# Designing a minibinder against a tetratricopeptide repeat protein

The target, a tetratricopeptide repeat protein from an unclassified Okeania, possibly a single domain: MRRFALYQESLQACDKVLEINPNAYWAWNVRGNVLNSLMRIEEALESYNKSLEIKPDYYYAWNGRCWAFNDLQKYQEALNSCDKAIEIAPNSVWPWNNRGVSLQGLKRYDEALDSFDKAIEIDPNNQKAINNRKELLDNFKQKL

The starting binder, 63 residues long: MTKEEKIQLILDEAEIAMNALIEEIDKSSENDESEGPYSRSLEAKAMELIIKIYRKIEAVENE

In silico complex, binder last:
């Protein structure tokens, strides 16, 4: 309940900033993140795309796009977006983790494992990447 | 400074602050099981920052 109110206030804030400066690529990205967390995924993608139209090398928005497409189970589009984020910022942990999710959705399991391993190499305490890696390996054990 | 100039200064500073905050997120070692692009606590910080920026703009507009 308090979390939902925070999302609504932040959307209002984003919209005010963007009314004054529609070229605030950073505000378009925050708007996308909030909308994605609210499960309004298509609206989130529109916001990320606006951010990237203004600043094509804003890798945070490429990562957000990857996250949004993963939520839609559009894993090839997610992979393409995550690869762009990684091309721009290869030492950012979250595009590597999201890439692993995309590749797992595409059933490219060895590449998914490599992506999660890279995320853990960058940040050995990243619990999300550690859990994703473990779940991937556990699923292979069960199928074997 | 005019209201318009104050608001533009707020937005210039906001760009720098938001990018610095997101860069700090990339260096974080937080334990977070959320599926978002960032840790849950740092995602909240970005939302709080944009709300703070909004309130600064409102304060200038109401001067």
């Amino acid at each position: 309940m308090r979390r939902f109110a925070l999302y609504q206030e932040s959307l209002q804030a984003c919209d005010k900033v963007l009314e004054i400066n529609p070229n605030a690529y950073w505000a378009w990205n925050v708007r996308g993140n909030v909308l994605n967390s609210l499960m309004r995924i298509e609206e989130a993608l529109e916001s990320y795309n606006k951010s990237l139209e203004i600043k094509p090398d804003y890798y945070y928005a490429w990562n957000g796009r990857c996250w949004a497409f993963n939520d839609l189970q559009k894993y090839q589009e997610a992979l393409n977006s995550c690869d762009k984020a990684i091309e721009i910022a290869p030492n950012s942990v979250w595009p590597w983790n999201n890439r692993g999710v995309s590749l797992q959705g595409l059933k490219r399991y060895d590449e998914a494992l490599d992506s999660f391993d890279k995320a853990i190499e960058i940040d050995p305490n990243n619990q999300k990447a550690i859990n994703n890696r473990k779940e991937l390996l556990d699923n292979f054990k069960q199928k074997l | 400074m005019t209201k318009e100039e104050k608001i533009q200064l707020i937005l210039d500073e906001a760009e720098i602050a938001m990018n610095a905050l997101i860069e700090e997120i990339d260096k974080s070692s937080e334990n977070d099981e959320s599926e978002g692009p960032y840790s849950r606590s740092l995602e909240a910080k970005a939302m709080e920052l944009i709300i703070k920026i909004y309130r600064k703009i409102e304060a200038v507009e109401n001067e």

The site is a largely helical surface rich in aromatic residues. The binder's first helix runs past target I20, Y25, W26 and Y60, its connecting loop reaches target W67 and W94, and its second helix follows the target from R3 to I20. All structures and binding outcomes here come from computation, and none has been measured.

Each variant is built on the baseline, the best design up to that point. Substitutions always refer to the binder.

## 1. N31T

Does N31T reduce the binder's affinity for the target?

Result: No, predicted affinity stays about the same.

In the loop, asparagine only grazes target N125 and Q127, whereas threonine rests against target W94. The new contact brings no evident gain, and the starting design remains the baseline.

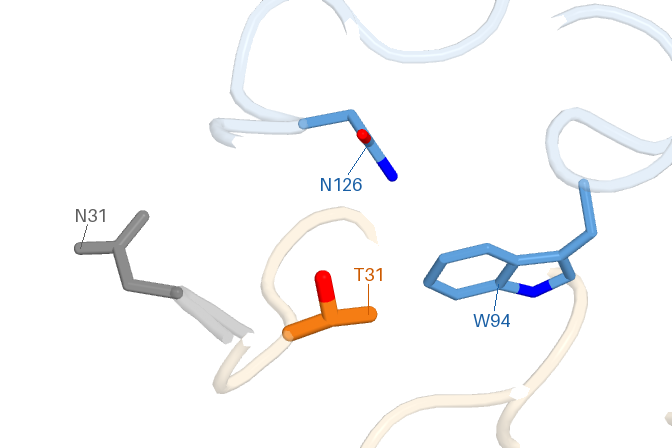
N31T near target W94 and N126, with the old binder overlaid on the new pose; old side chains are gray, new ones orange and target residues blue. Throughout, dashed lines are the polar contacts of just the one model drawn; the discussion ignores those that don't recur across predictions.

## 2. N19R/E23D/R40P

With N19R/E23D/R40P, would you call the binder stronger or weaker?

Result: Weaker, by prediction.

In the first helix, N19 hydrogen-bonds to target Y25 and Y58, but arginine keeps only the Y25 bond. D23 loses a faint contact with target Y60. P40 removes a positive charge near target R3, yet puts proline into the second helix. Lost bonding or helix strain could be responsible, and the variant is dropped.

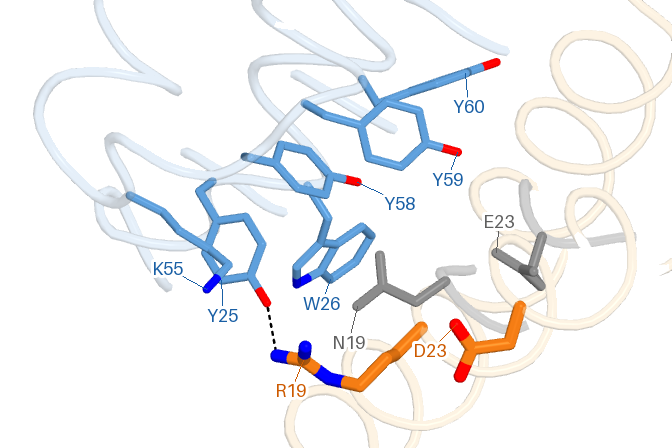
N19R and E23D with target Y25, W26, Y58, Y59 and Y60.

## 3. I22M

Is I22M likely to harm binding?

Result: No, it is predicted to help.

Both side chains lie against target Y60. With methionine, the backbone of binder E23 also bonds to Y60 and binder D26 settles against target Y59 and Y60, although binder R55 loses its salt bridge to target E9. A flexible, unbranched side chain may let this end of the first helix sit more snugly. I22M enters the baseline.

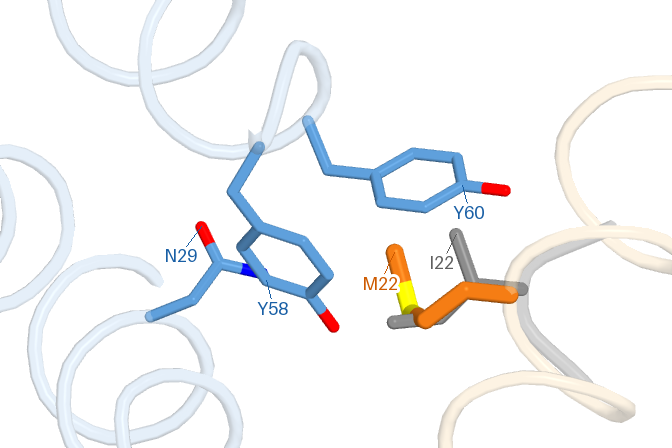
I22M with target N29, Y58 and Y60.

## 4. E15D/M47F/I53F

Does E15D/M47F/I53F impair binding?

Result: Yes, modelled binding is impaired.

In the second helix, F47 keeps methionine's contacts and adds target V30 and N33, but F53 loses target W26. The shorter D15 lets go of target Y25, and binder N19 loses its bonds to target Y25 and Y58. These losses plausibly outweigh the added packing, so the baseline stands.

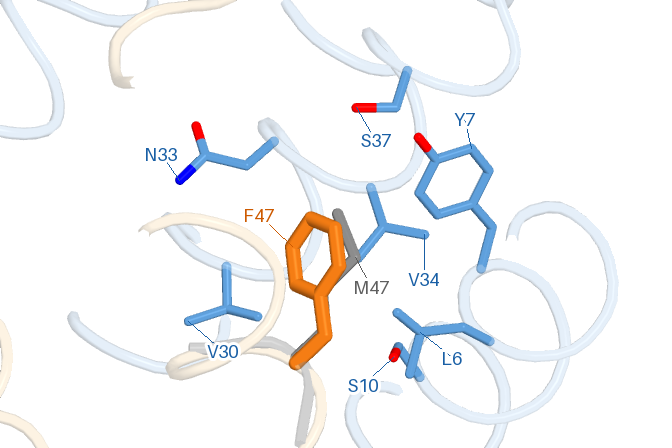
M47F with target L6, Y7, S10, V30, N33, V34 and S37.

## 5. A14V

Should we expect A14V to boost binding?

Result: No, expect a steep decline in predicted binding.

Valine touches target W26 just as alanine does, but binder L11 loses that ring and the E23 backbone loses target Y60. The likely inference is that a branched side chain lacks room here and shifts the first helix. Alanine stays.

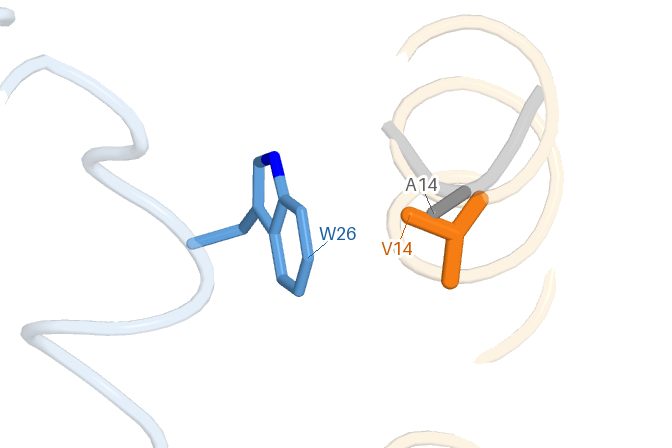
A14V beside target W26.

## 6. A14R/E23Q/I51K

What does A14R/E23Q/I51K mean for binding?

Result: Greatly reduced binding in the model.

R14 has no lasting target contact where alanine met W26, and Q23 loses the backbone bond to target Y60. K51 gains a salt bridge to target E9, yet the variant is discarded. Crowding at position 14 would fit the A14V result, though the substitutions are not separated here.

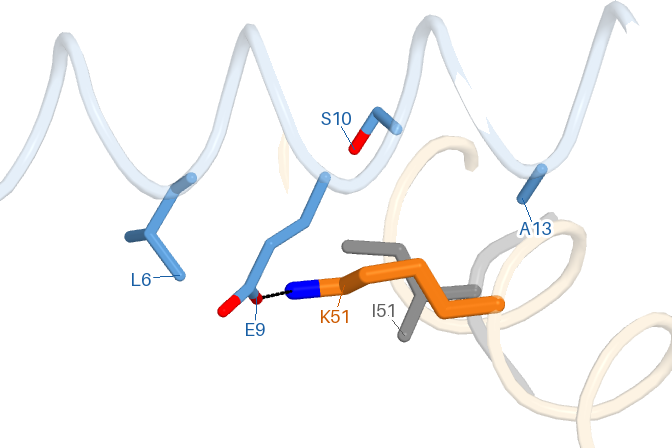
I51K with target L6, E9, S10 and A13.

## 7. L11M/A14V/E35R

Does L11M/A14V/E35R lower affinity?

Result: Yes, predicted affinity falls sharply.

M11 keeps target V17 and I20 but loses W26, which V14 still touches. In the loop, R35 replaces faint contacts with a salt bridge to target D71. A14V alone produces a large decline, so it is the likeliest cause, and its companions fail to rescue it. Nothing is kept.

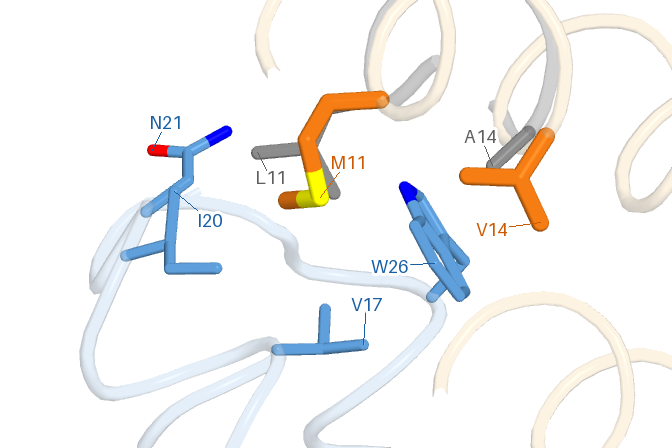
L11M and A14V with target V17, I20, N21 and W26.

## 8. E15I

Would E15I make a stronger or a weaker binder?

Result: A weaker one, as computed.

Glutamate lies along target Y25 and W26 while hydrogen-bonding to Y25. Isoleucine touches both rings but cannot form that bond. Binder N19 also loses Y25, and binder L11 loses target V17 and W26. Hydrophobic contact alone seems insufficient here, and E15 stays.

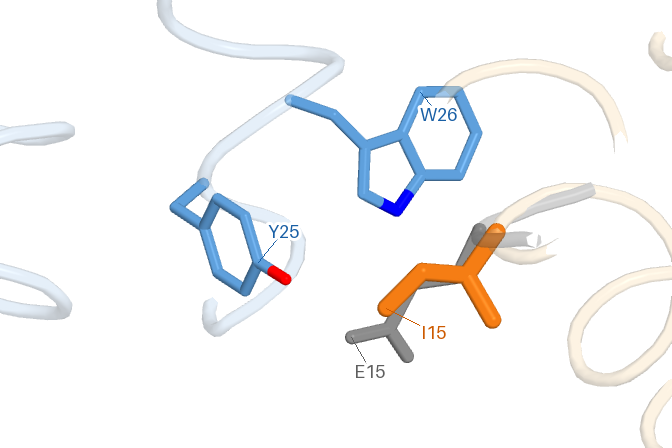
E15I with target Y25 and W26.

## 9. L11W/I25P/I53V

Is L11W/I25P/I53V likely to be harmful?

Result: Yes, the prediction is weaker binding.

W11 keeps leucine's contacts and adds target N21. However, the smaller V53 only brushes target W26, and P25 loses a marginal contact with target W94. Proline may also distort the first helix, where neighboring D26 loses its bond to target Y59. The baseline is unchanged.

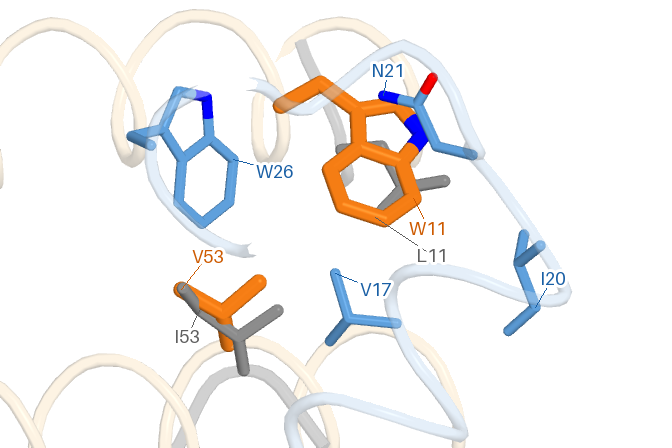
L11W and I53V with target V17, I20, N21 and W26.

## 10. A14G/E43N/M47Y

Does A14G/E43N/M47Y impair binding to the target?

Result: No, predicted binding improves.

Y47 retains methionine's contacts with target L6, Y7, S10 and V34, and extends to V30, N33 and S37. It also hydrogen-bonds to S37 and the backbone of N33 and V34, suggesting a pocket that suits a ring with a polar tip. G14 hardly meets target W26, and N43, like the glutamate before it, makes only light contact. Binder E35 gains a salt bridge to target R3.

Tyrosine is an appealing explanation, but no variant isolates it. All three substitutions join the baseline.

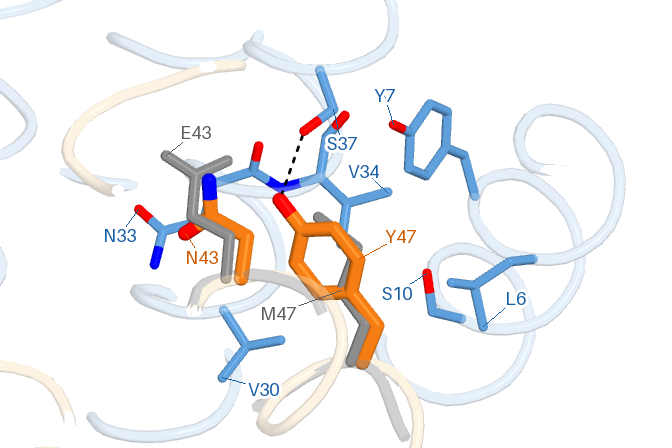
M47Y and E43N with target L6, Y7, S10, V30, N33, V34 and S37.

## 11. E23A/E35D/R40K

Should we expect a boost from E23A/E35D/R40K?

Result: No, expect little change in modelled binding.

A23 keeps the bond to target Y60, which uses the binder's backbone. D35 loses the salt bridge to target R3 but still bonds to Y7 and S37. K40 eases away from the like-charged R3. These changes may be minor or may cancel, and the baseline holds.

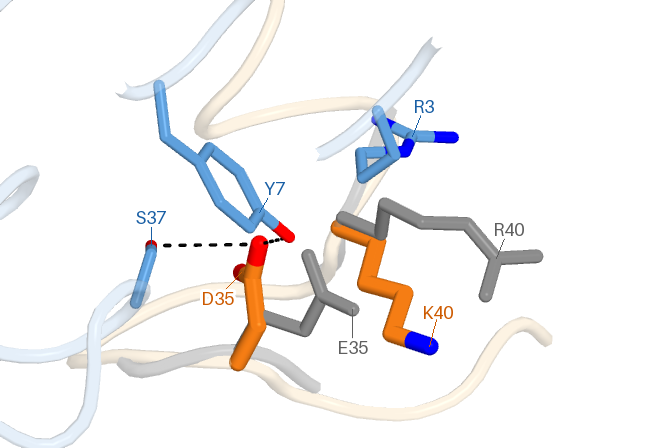
E35D and R40K with target R3, Y7 and S37.

## 12. L42K

How would you sum up the effect of L42K?

Result: Predicted binding is essentially unaltered.

This second-helix leucine only skims target W94, and lysine makes no persistent contact. A position so peripheral apparently tolerates a charge. Without a gain, it is not adopted.

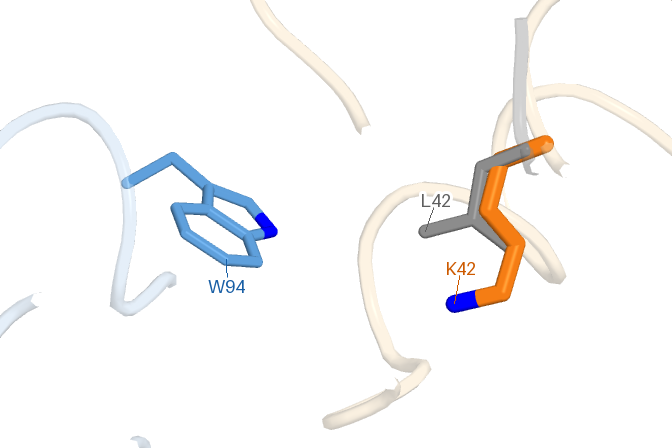
L42K near target W94.

## 13. P37N

Does P37N reduce affinity?

Result: No, computed affinity is much as before.

The loop proline nestles against target N33, G64 and W67. Asparagine keeps W67 and hydrogen-bonds to target N33 and Y48, while binder S34 and E35 lose their links to target K128 and R3. It looks like an even trade, and proline remains.

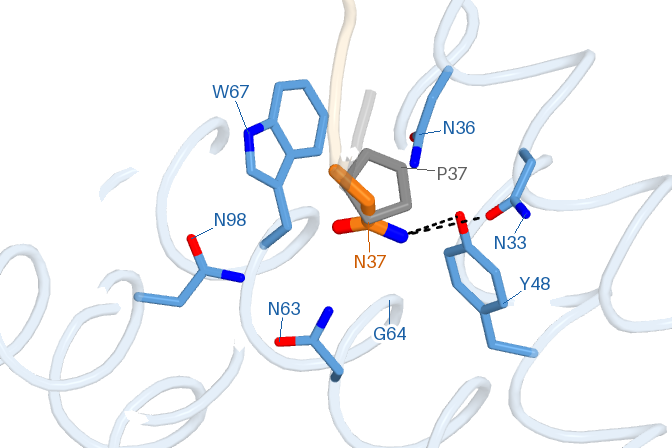
P37N with target N33, Y48, G64 and W67.

## 14. E15D/S28Q/Y47G

After E15D/S28Q/Y47G, is the binder stronger or weaker?

Result: It is predicted to be weaker.

Glycine empties the pocket that Y47 fills, leaving a backbone bond to target S10, and may destabilize the helix. D15 bonds to target Y25 but no longer lies against it. Q28, like the loop serine, hardly engages the target. The missing tyrosine is the main suspect, though not a proven one, and the variant is set aside.

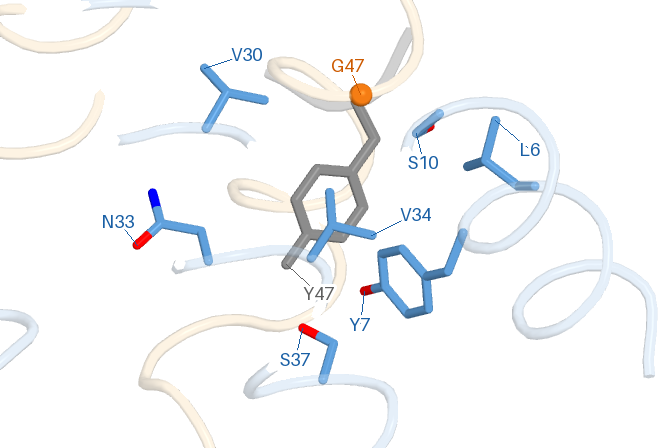
Y47G with target L6, Y7, S10, V30, N33, V34 and S37.

## 15. Y38L/A44W/Y47I

Is Y38L/A44W/Y47I likely to hurt binding?

Result: Yes, the model points to a decline.

I47 reaches only target Y7 and S10 and lacks tyrosine's hydrogen bonds. In the loop, L38 gives up target W94. W44 spreads over target R3, L6 and Y7, far beyond alanine's reach, but apparently cannot compensate. Both tyrosines stay in the baseline.

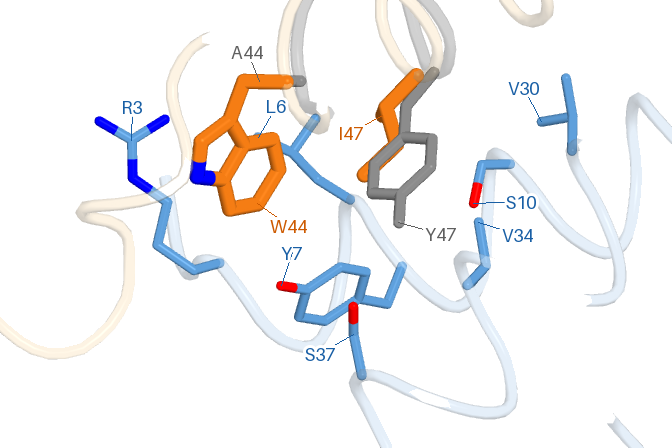
Y47I and A44W with target R3, L6, Y7, S10, V30, V34 and S37.

## 16. E23L/I51N/R55K

Is binding impaired by E23L/I51N/R55K?

Result: No, it is predicted to remain intact.

L23 preserves the backbone bond to target Y60. N51 keeps isoleucine's contacts with target E9 and S10 and adds hydrogen bonds to S10, while K55 loses the salt bridge to E9. Gains and losses may balance, and the baseline is retained.

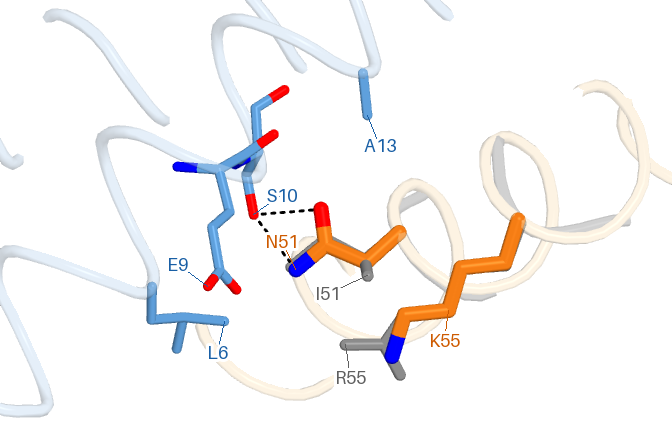
I51N and R55K with target L6, E9, S10 and A13.

## 17. S29R/Y54I/R55Q

Should S29R/Y54I/R55Q boost binding?

Result: No, the expected strength is about the same.

R29 touches target D123 without serine's hydrogen bond. I54 keeps tyrosine's contacts with target A13 and K16 and adds V17, so a ring seems optional there. Q55 gives up the salt bridge to target E9, which again appears dispensable. None is carried forward.

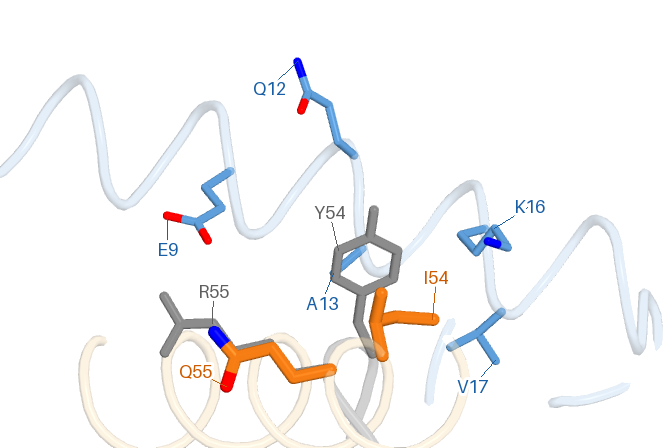
Y54I and R55Q with target E9, A13, K16 and V17.

## 18. E61R

What is the consequence of E61R for binding?

Result: Little or none is predicted.

Reversing the charge near the end of the second helix breaks a salt bridge to target K16, and arginine leans on target I20 instead. An exposed ion pair may be worth little because water competes for both charges. E61 stays.

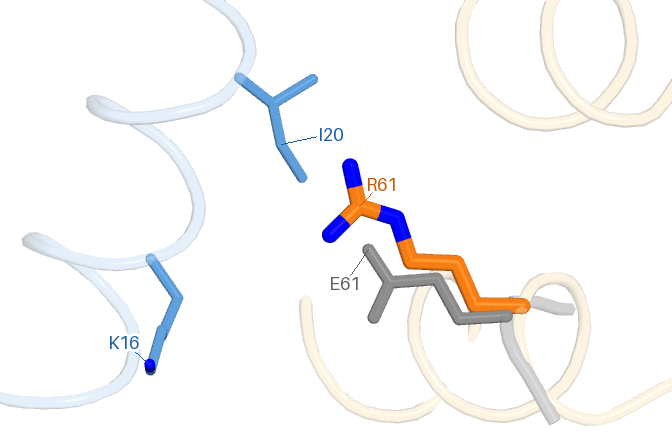
E61R with target K16 and I20.

## 19. E35M

Does E35M cost the binder affinity?

Result: No, modelled affinity is roughly level.

Methionine gives up glutamate's salt bridge to target R3 and its bonds to Y7 and S37, lying against target M39 instead. The loop seems able to exchange polar contacts for a nonpolar one. The baseline does not change.

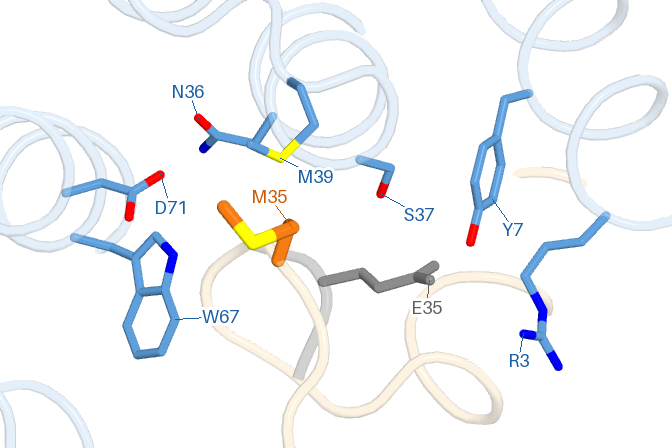
E35M with target R3, Y7, S37 and M39.

## What this target wants from a binder

The best design is variant 10, carrying A14G/I22M/E43N/M47Y. It is predicted to bind better than the start, with a confidently modelled interface.

Its sequence: MTKEEKIQLILDEGEIAMNALMEEIDKSSENDESEGPYSRSLNAKAYELIIKIYRKIEAVENE

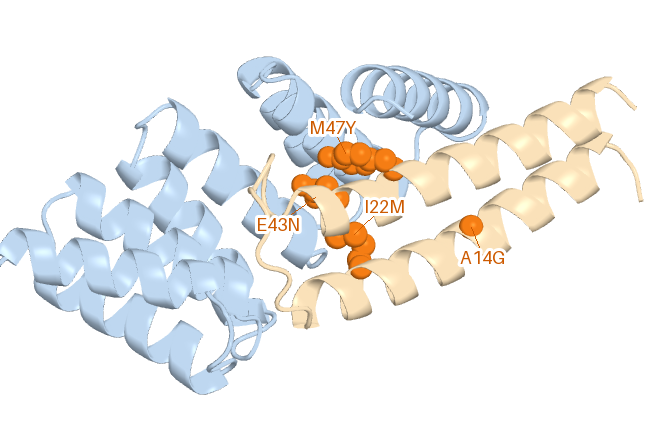
The whole final complex, with the target pale blue, the binder pale orange and side chains that differ from the start as orange spheres.

On the binder's first helix, the predictions favor a very small residue at 14, facing target W26, with hydrophobic L11 and M18 around it. They favor glutamate at 15 and asparagine at 19 for bonding to target Y25 and Y58, and methionine at 22 against target Y60. On the second helix, they favor tyrosine at 47, filling the pocket between target Y7 and V34 and bonding near S37, with I50 and I53 against target W26. The evidence for 19, 47 and 53 comes from combined substitutions, and I50 and M18 are supported by their contacts alone.

Binder positions 23, 31, 35, 37, 42, 55 and 61 appear tolerant, and the peripheral salt bridges seem to add little. The predictions argue most strongly against bulk at 14. They also discourage a purely hydrophobic residue at 15 and, less conclusively, a smaller residue at 47 or proline within either helix.